The target is a HicB-like antitoxin of toxin-antitoxin system domain-containing protein from Bacillota.

Target sequence: MRKLTYLAVFEPTETGYSVYFPDLPGCVSYGEDYEEAQKQAAEALGLHVYGMEKDGDEIPIPSKVPQVDPKTASGYLVSPVTVFPDLVRNELDNRAVKTNLTIPAWLKELAEAQGVNYSKVFQAALMDYLGISQTPRQKP

Starting minibinder sequence: SLKERIYRAIIELIDYVLENHDDPVVKRYAKRVKNMIKGNLPEAQLKRVGRDIIQYLERKYPDDPEIQELIEELEELLQ

This is the structural model for those sequences.
């Protein structure tokens, strides 16, 4: 599975953090605190790479040393952000693949008694094990 | 002021894209930029956003003459 990691620059502002990727002009995001800014940066990166690949554009090679804009606000942070382009494409294209699983009978009986959705539990557990942030479609 | 002129040039470019192009990736990008610059960014950060959007839109829409014209106007302000 393809994995790409790009360095992101997190600039403090009065209201939060502005984020840009030196290797990916136009890939920008914002968050009111570091946690939100990092989450938004990961989403922005995934969407940016997806769009480039969909259009057949050349994906820049990640730099090993951050090329920080000299006018970046003092107190900035540099953090790697990872994307799995094939996973993003599958999510955006809404592809699902059947997987067969075998579990002990006693566990199946307990799960059925509670009305467990095996697909949701499995996907969440697998994403957690792999260290992948989940981007669920939620209705408020 | 120069910052206000850059801001308006970016907004004009973004609004044109949102009104005239339907690519959902590009529209989400444009909305993210518009929301970010509403935060009264320092001039240096606003200039970086301007340079980045120019590179992005030149790649996405090299054949849209209105985008090219709006980009040229923004480029003059960023010098």

All structures here are computed, and every verdict on binding is a prediction drawn from a modelled interface, not a measurement.

Arg51Glu/Tyr56Glu: keep or toss, binding-wise?

Prediction: Toss; modelled binding worsens. In the binder's third helix, Arg51 forms a salt bridge with target Asp69, and Tyr56 rests against target His48. The variant cannot be placed reliably. A glutamate facing Asp69 would turn attraction into repulsion, though losing the aromatic ring may also matter.

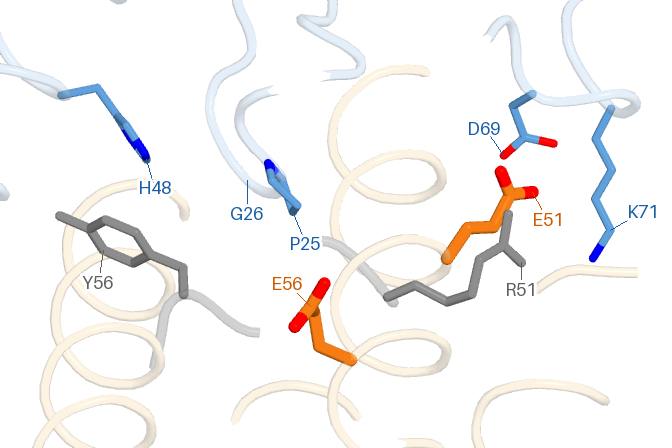
Arg51Glu/Tyr56Glu near target His48 and Asp69, with old side chains gray, new ones orange and target residues blue. In every panel, a dashed line is a polar contact in that particular model; the text counts only contacts that most of the models share.

How does the Arg48Lys variant compare with the running best in affinity?

Prediction: It falls short. Binder Arg48, also in helix 3, bridges target Glu11 and Asp69 while lying against target Tyr20. Lysine keeps the charge, yet its placement is uncertain. This site probably needs arginine's broad, flat guanidinium group, which can engage both acids.

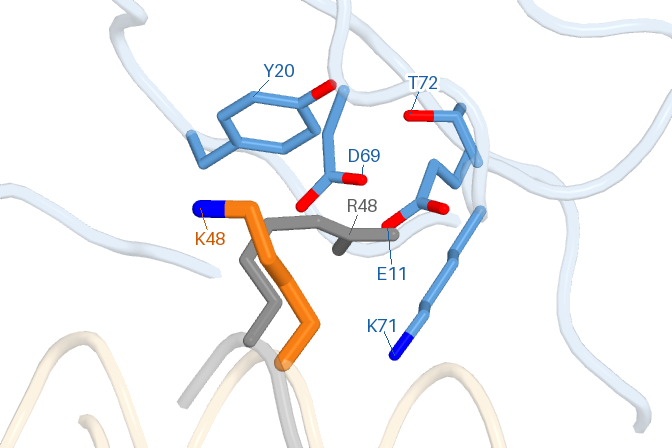
Arg48Lys with target Glu11, Tyr20 and Asp69.

How does Arg48Tyr/Lys60Met affect this binder?

Prediction: It probably underperforms the running best. Both substitutions remove a positive charge: binder Arg48 pairs with target Glu11 and Asp69, and binder Lys60 with target Asp55. No dependable model of the complex emerges, but neither new side chain could form those salt bridges.

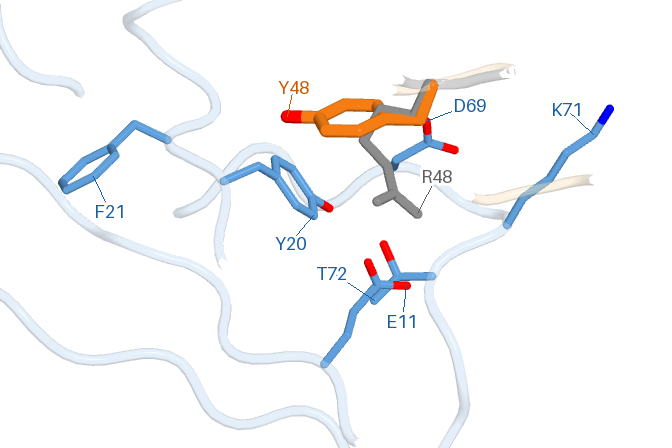
Arg48Tyr, laid onto the earlier design's pose, near target Glu11, Tyr20 and Asp69.

Does Ile53Leu/Gln68Arg help or hurt?

Prediction: Neither. Binder Ile53 in helix 3 and Gln68 in helix 4 have no lasting contact with the target, which may explain the indifference. The variant's position on the target is uncertain, and the starting design remains the running best.

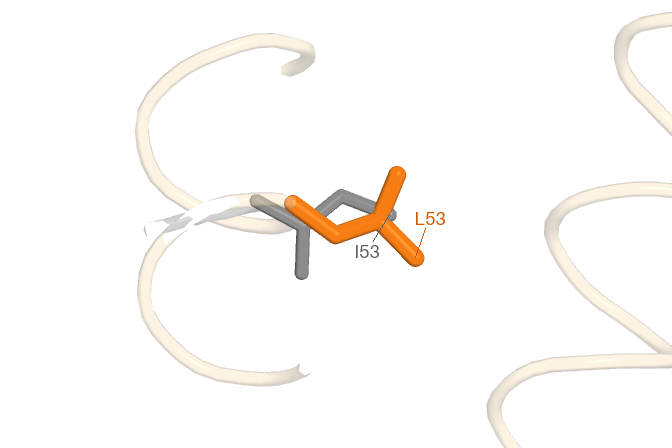
Ile53Leu, with no target residue close enough to draw.

Val33Tyr: keep or toss?

Prediction: Either; computed binding is about the same, so valine stays. Binder Val33, in helix 2, only grazes target Val28. The model leaves unsettled where the larger ring goes, and it brings no evident benefit.

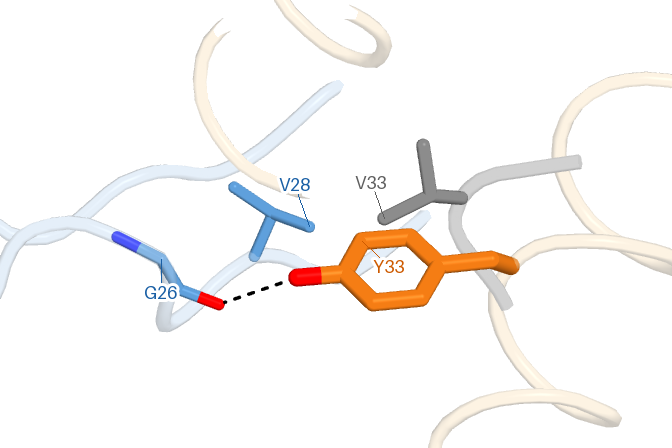
Val33Tyr beside target Gly26 and Val28.

How does the affinity of Val25Ile/Asp52Trp compare with that of the running best?

Prediction: It matches closely. In binder helix 2, Ile25 meets target Leu47 and Tyr50 just as valine does. In helix 3, Asp52 touches only target Gly26, whereas tryptophan spreads over target Tyr20, Pro25, Gly26 and Val28. The wider contact brings no clear gain, and neither substitution is carried forward.

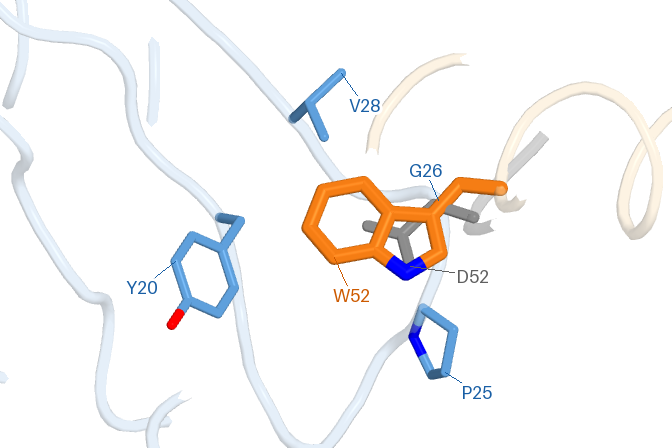
Asp52Trp with target Tyr20, Pro25, Gly26 and Val28.

What is the effect of Arg48Gln/Lys60Arg?

Prediction: It probably does worse than the running best. Arginine at binder position 60 retains the charge that pairs with target Asp55, but neutral Gln48 cannot form salt bridges with target Glu11 and Asp69. With no trustworthy structure to inspect, position 48 is the likelier cause, given the lysine result.

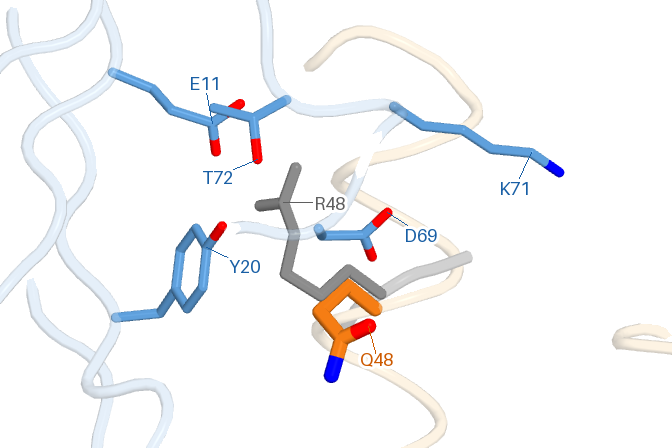
Arg48Gln near target Glu11, Tyr20 and Asp69.

Does Arg48Asn/Asp52Met help or hurt?

Prediction: Hurts. Asparagine is short and uncharged, a poor stand-in for binder Arg48 between target Glu11 and Asp69. Methionine replaces the binder aspartate beside target Gly26, but the complex is too uncertain to show what it contributes. The result fits the other replacements of Arg48.

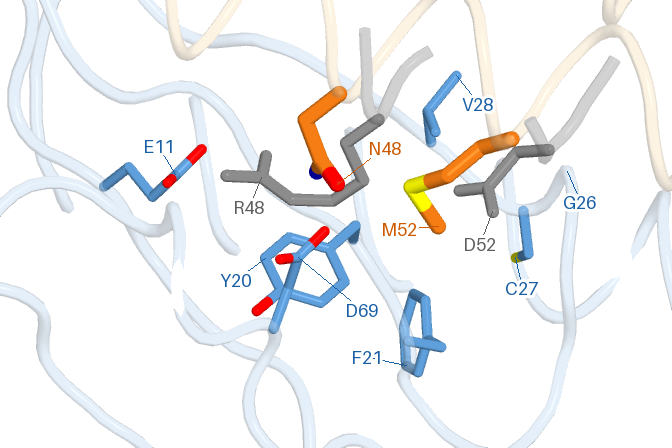
Arg48Asn/Asp52Met near target Glu11, Tyr20, Gly26 and Asp69.

Pro24Arg/Tyr61Phe: keep or toss?

Prediction: Keep; modelled binding improves, and this becomes the running best. Binder Pro24, in helix 2, makes no lasting contact, while arginine reaches target Leu92, lying against it and hydrogen bonding to its backbone. Binder loop position 61 stays off the interface with either ring. The new contact is a plausible source of the gain, although the pair is not tested separately.

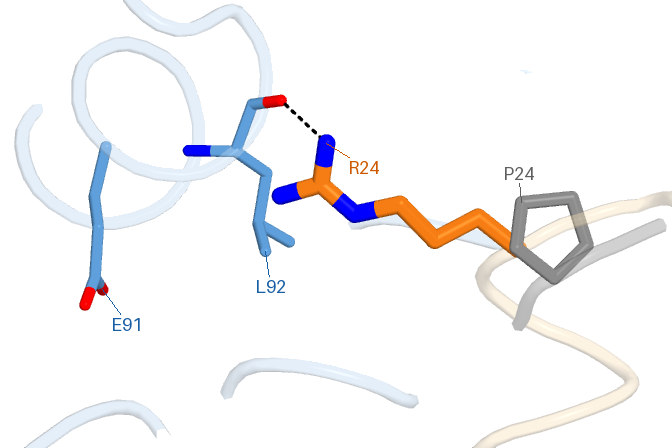
Pro24Arg with target Glu91 and Leu92.

How does Arg28Lys/Asp52Phe measure up against the running best in affinity?

Prediction: It outperforms it by a wide margin, and both substitutions are carried forward. Lys28, in binder helix 2, preserves arginine's contact with target Leu47. Binder Phe52 gives up aspartate's hydrogen bond to the target Gly26 backbone and covers target Tyr20, Pro25, Gly26 and Val28, while binder Tyr29 gains a hydrogen bond to that backbone.

A nonpolar ring seems suited to this largely hydrophobic patch. Yet tryptophan reaches the same residues without a gain in its trial, so coverage alone is not the explanation. A finer fit or the accompanying substitutions may make the difference.

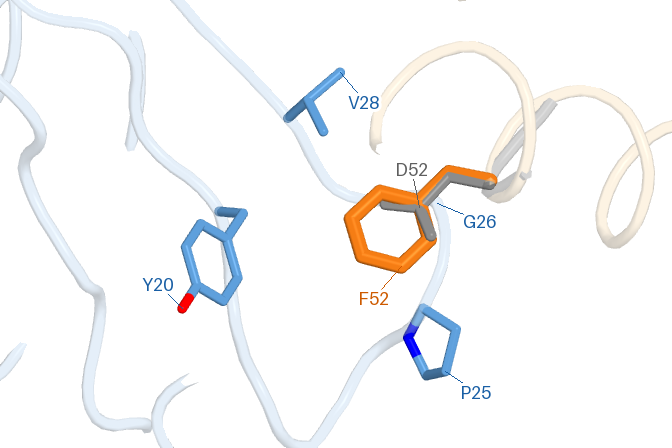
Asp52Phe with target Tyr20, Pro25, Gly26 and Val28.

How does Arg32Met/Gln45His affect the binder?

Prediction: It probably underperforms the running best badly. Arg32, in binder helix 2, hydrogen bonds to target Gln40, forms a salt bridge with Glu43 and touches Ala44. Gln45, in binder helix 3, touches target Glu11 and hydrogen bonds to Ser18 and the Pro12 backbone. The variant has no reliable placement, but methionine cannot supply arginine's polar bonds, and histidine may not match glutamine's geometry.

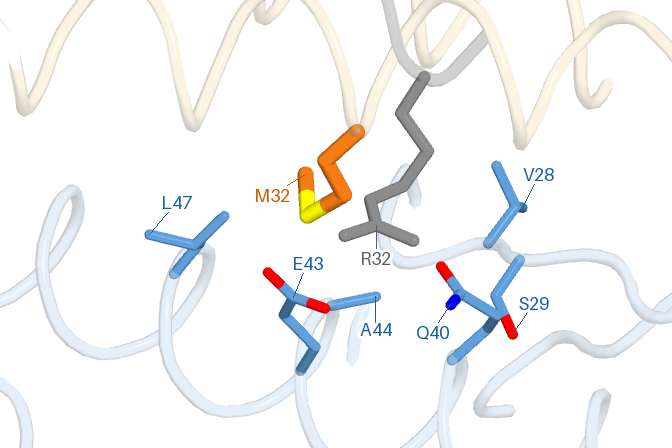
Arg32Met near target Gln40, Glu43, Ala44 and Leu47.

Does Arg32His/Val33Ser help or hurt?

Prediction: Hurts, and greatly. Binder His32 touches target Gln40, Glu43, Ala44 and Leu47 but makes none of arginine's hydrogen bonds or its salt bridge. Binder Ser33 loses valine's faint contact with target Val28. The binder shifts, gaining some contacts but parting its Val25 from target Leu47, its Met36 from target Tyr30, and its Tyr29 from the hydrogen bond with target Gly26. Together with the previous trial, this suggests that Arg32 helps anchor helix 2.

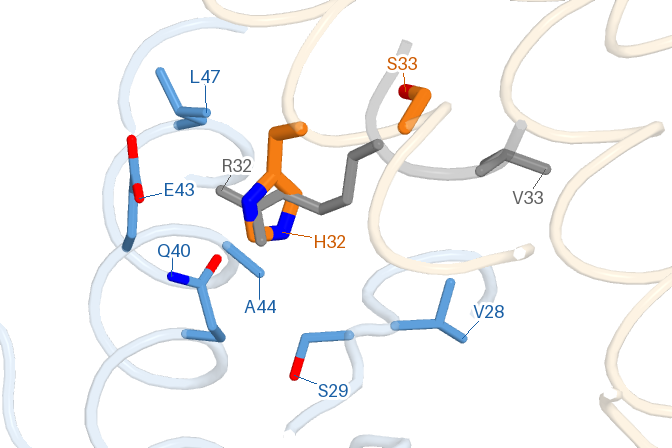
Arg32His/Val33Ser with target Val28, Gln40, Glu43, Ala44 and Leu47.

Arg59Lys/Lys60His: keep or toss?

Prediction: Toss; computed binding worsens sharply. At the end of binder helix 3, Arg59 pairs with target Asp57 and Lys60 with target Asp55. Afterwards Lys59 bridges both acids and His60 hydrogen bonds to Asp55, which looks adequate locally. However, the binder moves: its Val25 and Lys28 leave target Leu47, and its Tyr29 loses the bond to target Gly26. The cost may lie in those distant losses.

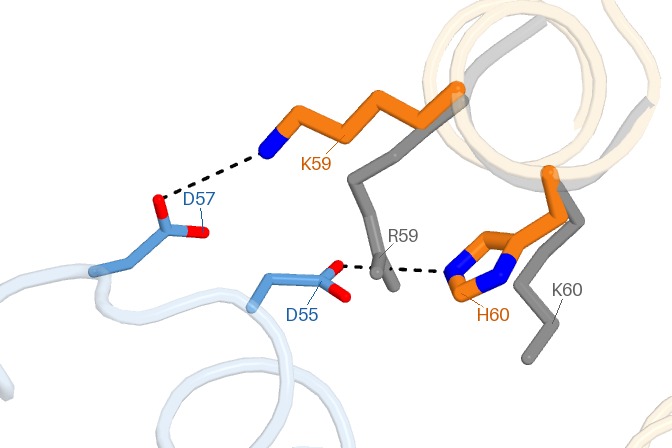
Arg59Lys/Lys60His with target Asp55 and Asp57, the old binder laid onto the new pose.

Where does Lys28Ile/Gln45Arg stand in affinity relative to the running best?

Prediction: It falls far short. Binder Lys28 lies against target Leu47, and binder Gln45 bonds to target Ser18 and the Pro12 backbone. The new arrangement is unresolved. Arginine may be too long for glutamine's niche despite the nearby target Glu11, or β-branched isoleucine may sit awkwardly in the helix.

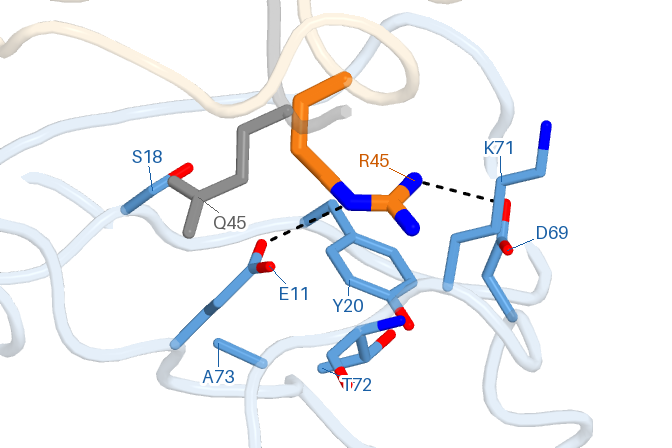
Gln45Arg near target Glu11, Ser18, Tyr20 and Asp69.

What does Met36Leu/Leu41Met do to this binder?

Prediction: It probably does much worse than the running best. Met36, in binder helix 2, lies across target strand residues Ser18, Val28, Ser29 and Tyr30. Leu41, in the following binder loop, just brushes target Thr13, Ser18 and Tyr30. The variant finds no convincing position. Both substitutions preserve hydrophobicity, so shape is the likelier problem.

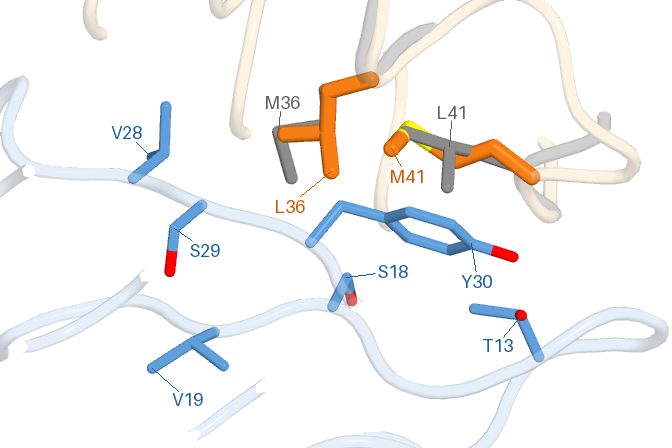
Met36Leu/Leu41Met, laid onto the earlier design's pose, near target Thr13, Ser18, Val28, Ser29 and Tyr30.

Does Leu41Val help or hurt?

Prediction: Helps, giving a new running best. Binder Val41 settles against target Ser18, which leucine only skims. Binder Lys28, Tyr29 and Arg32 add contact with target Leu92, Gly26 and Glu43, respectively. Meanwhile binder Val25 leaves target Leu47, and binder Gln45 lets go of target Glu11 and Pro12. A compact side chain may let this loop seat more snugly, which would also fit the poor showing of the Met41 variant.

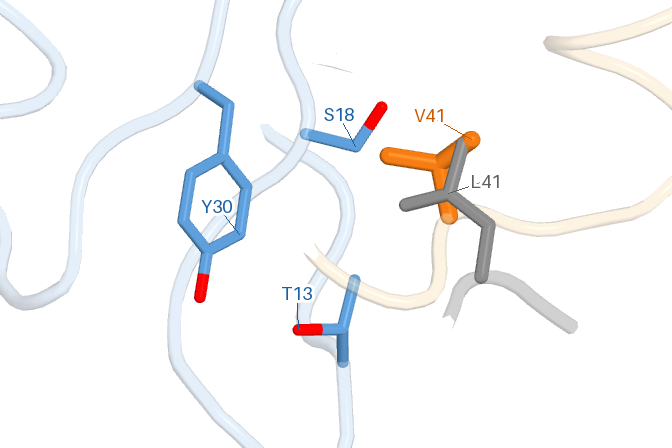
Leu41Val with target Thr13, Ser18 and Tyr30.

Asp23Tyr/Gln68Ala: keep or toss?

Prediction: Toss; modelled binding becomes much weaker. Neither binder Asp23, in the loop before helix 2, nor binder Gln68 holds on to the target, and the variant cannot be positioned with confidence. The contacts do not explain this loss, though an effect on the binder's own fold is possible.

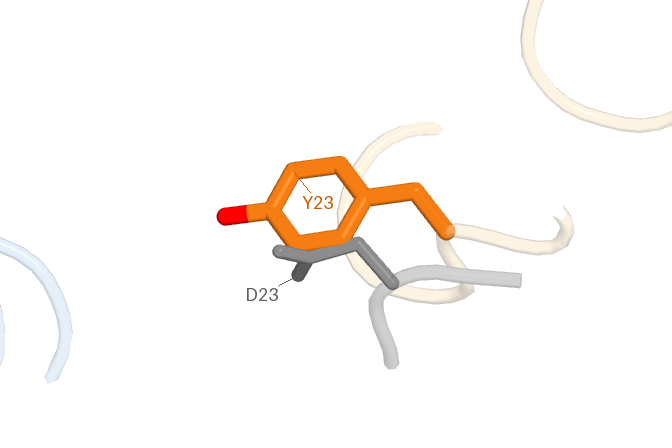
Asp23Tyr, laid onto the earlier design's pose, with no target residue close enough to draw.

How does Lys28Leu/Gly39His compare with the running best in affinity?

Prediction: It falls well below it. Binder Lys28 touches target Leu47 and Leu92, while binder Gly39, in the loop after helix 2, hydrogen bonds through its backbone to target Thr15. The resulting complex is uncertain. Leucine should suit such hydrophobic neighbors, whereas histidine may disfavor a backbone turn that glycine adopts easily.

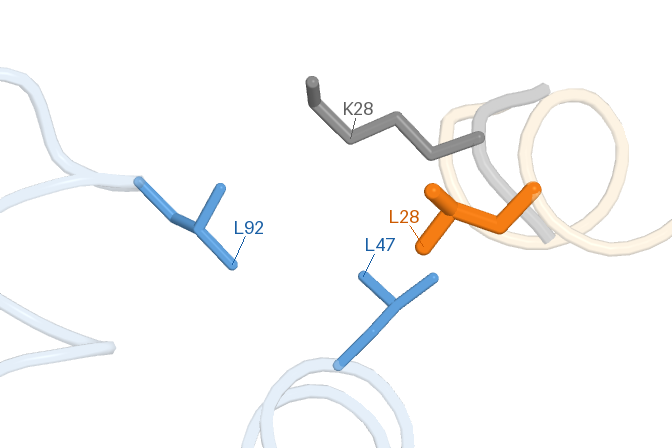
Lys28Leu, laid onto the earlier design's pose, near target Leu47 and Leu92.

How does Lys28Leu/Met36Val affect the binder?

Prediction: It probably outperforms the running best, and both substitutions are kept. Binder Leu28 retains target Leu47 but not Leu92, and binder Val36 retains target Val28 and Ser29 but not Tyr30. Binder Arg24 gains a hydrogen bond to target Tyr50 while lying less closely against Leu92. Binder Val25 moves from target Tyr50 to Gly51 and Lys54, and binder Arg32 loses its bond to the target Gln40 backbone.

The gain may reflect a reseating of helix 2, with neither substitution earning sole credit. Leucine's acceptance at position 28 also points to Gly39His as the likelier problem in the previous trial.

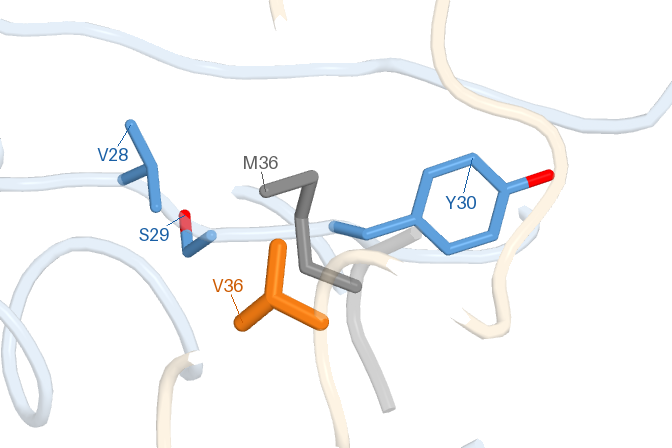
Met36Val with target Val28, Ser29 and Tyr30.

The best design overall carries Pro24Arg/Arg28Leu/Met36Val/Leu41Val/Asp52Phe/Tyr61Phe. It has a confidently modelled interface and is predicted to bind far better than the starting design.

Final sequence: SLKERIYRAIIELIDYVLENHDDRVVKLYAKRVKNVIKGNVPEAQLKRVGRFIIQYLERKFPDDPEIQELIEELEELLQ

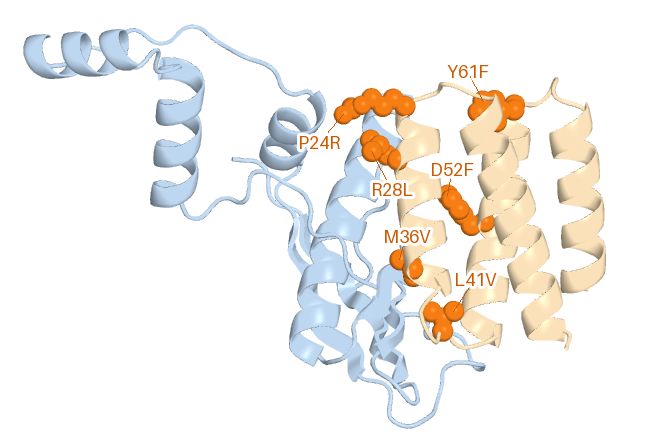
The whole final complex, with the target pale blue, the binder pale orange and side chains that differ from the start as orange spheres.

For this target, the predictions favor a hydrophobic center surrounded by well-placed positive charges. At the center, binder Phe52 meets target Pro25, Gly26 and His48, binder Tyr29 bonds to the target Gly26 backbone, and binder Leu28 rests on target Leu47. Compact valines suit binder position 36, against target Val28 and Ser29, and position 41, against target Ser18.

Around that center, the clearest preference is arginine at binder position 48, facing target Glu11, Tyr20 and Asp69, where even lysine falls short. Evidence from paired substitutions also favors binder Arg32 for target Glu43, Arg59 and Lys60 for target Asp57 and Asp55, and Arg24 for target Tyr50 and Leu92. It supports keeping binder Gln45 for hydrogen bonding at target Ser18, and Gly39 in the loop.

The predictions discourage stripping these charges, placing an acid opposite target Asp69, or putting longer side chains at binder positions 41 and 45. They also warn against assuming that a conservative substitution, or one away from the interface, is harmless.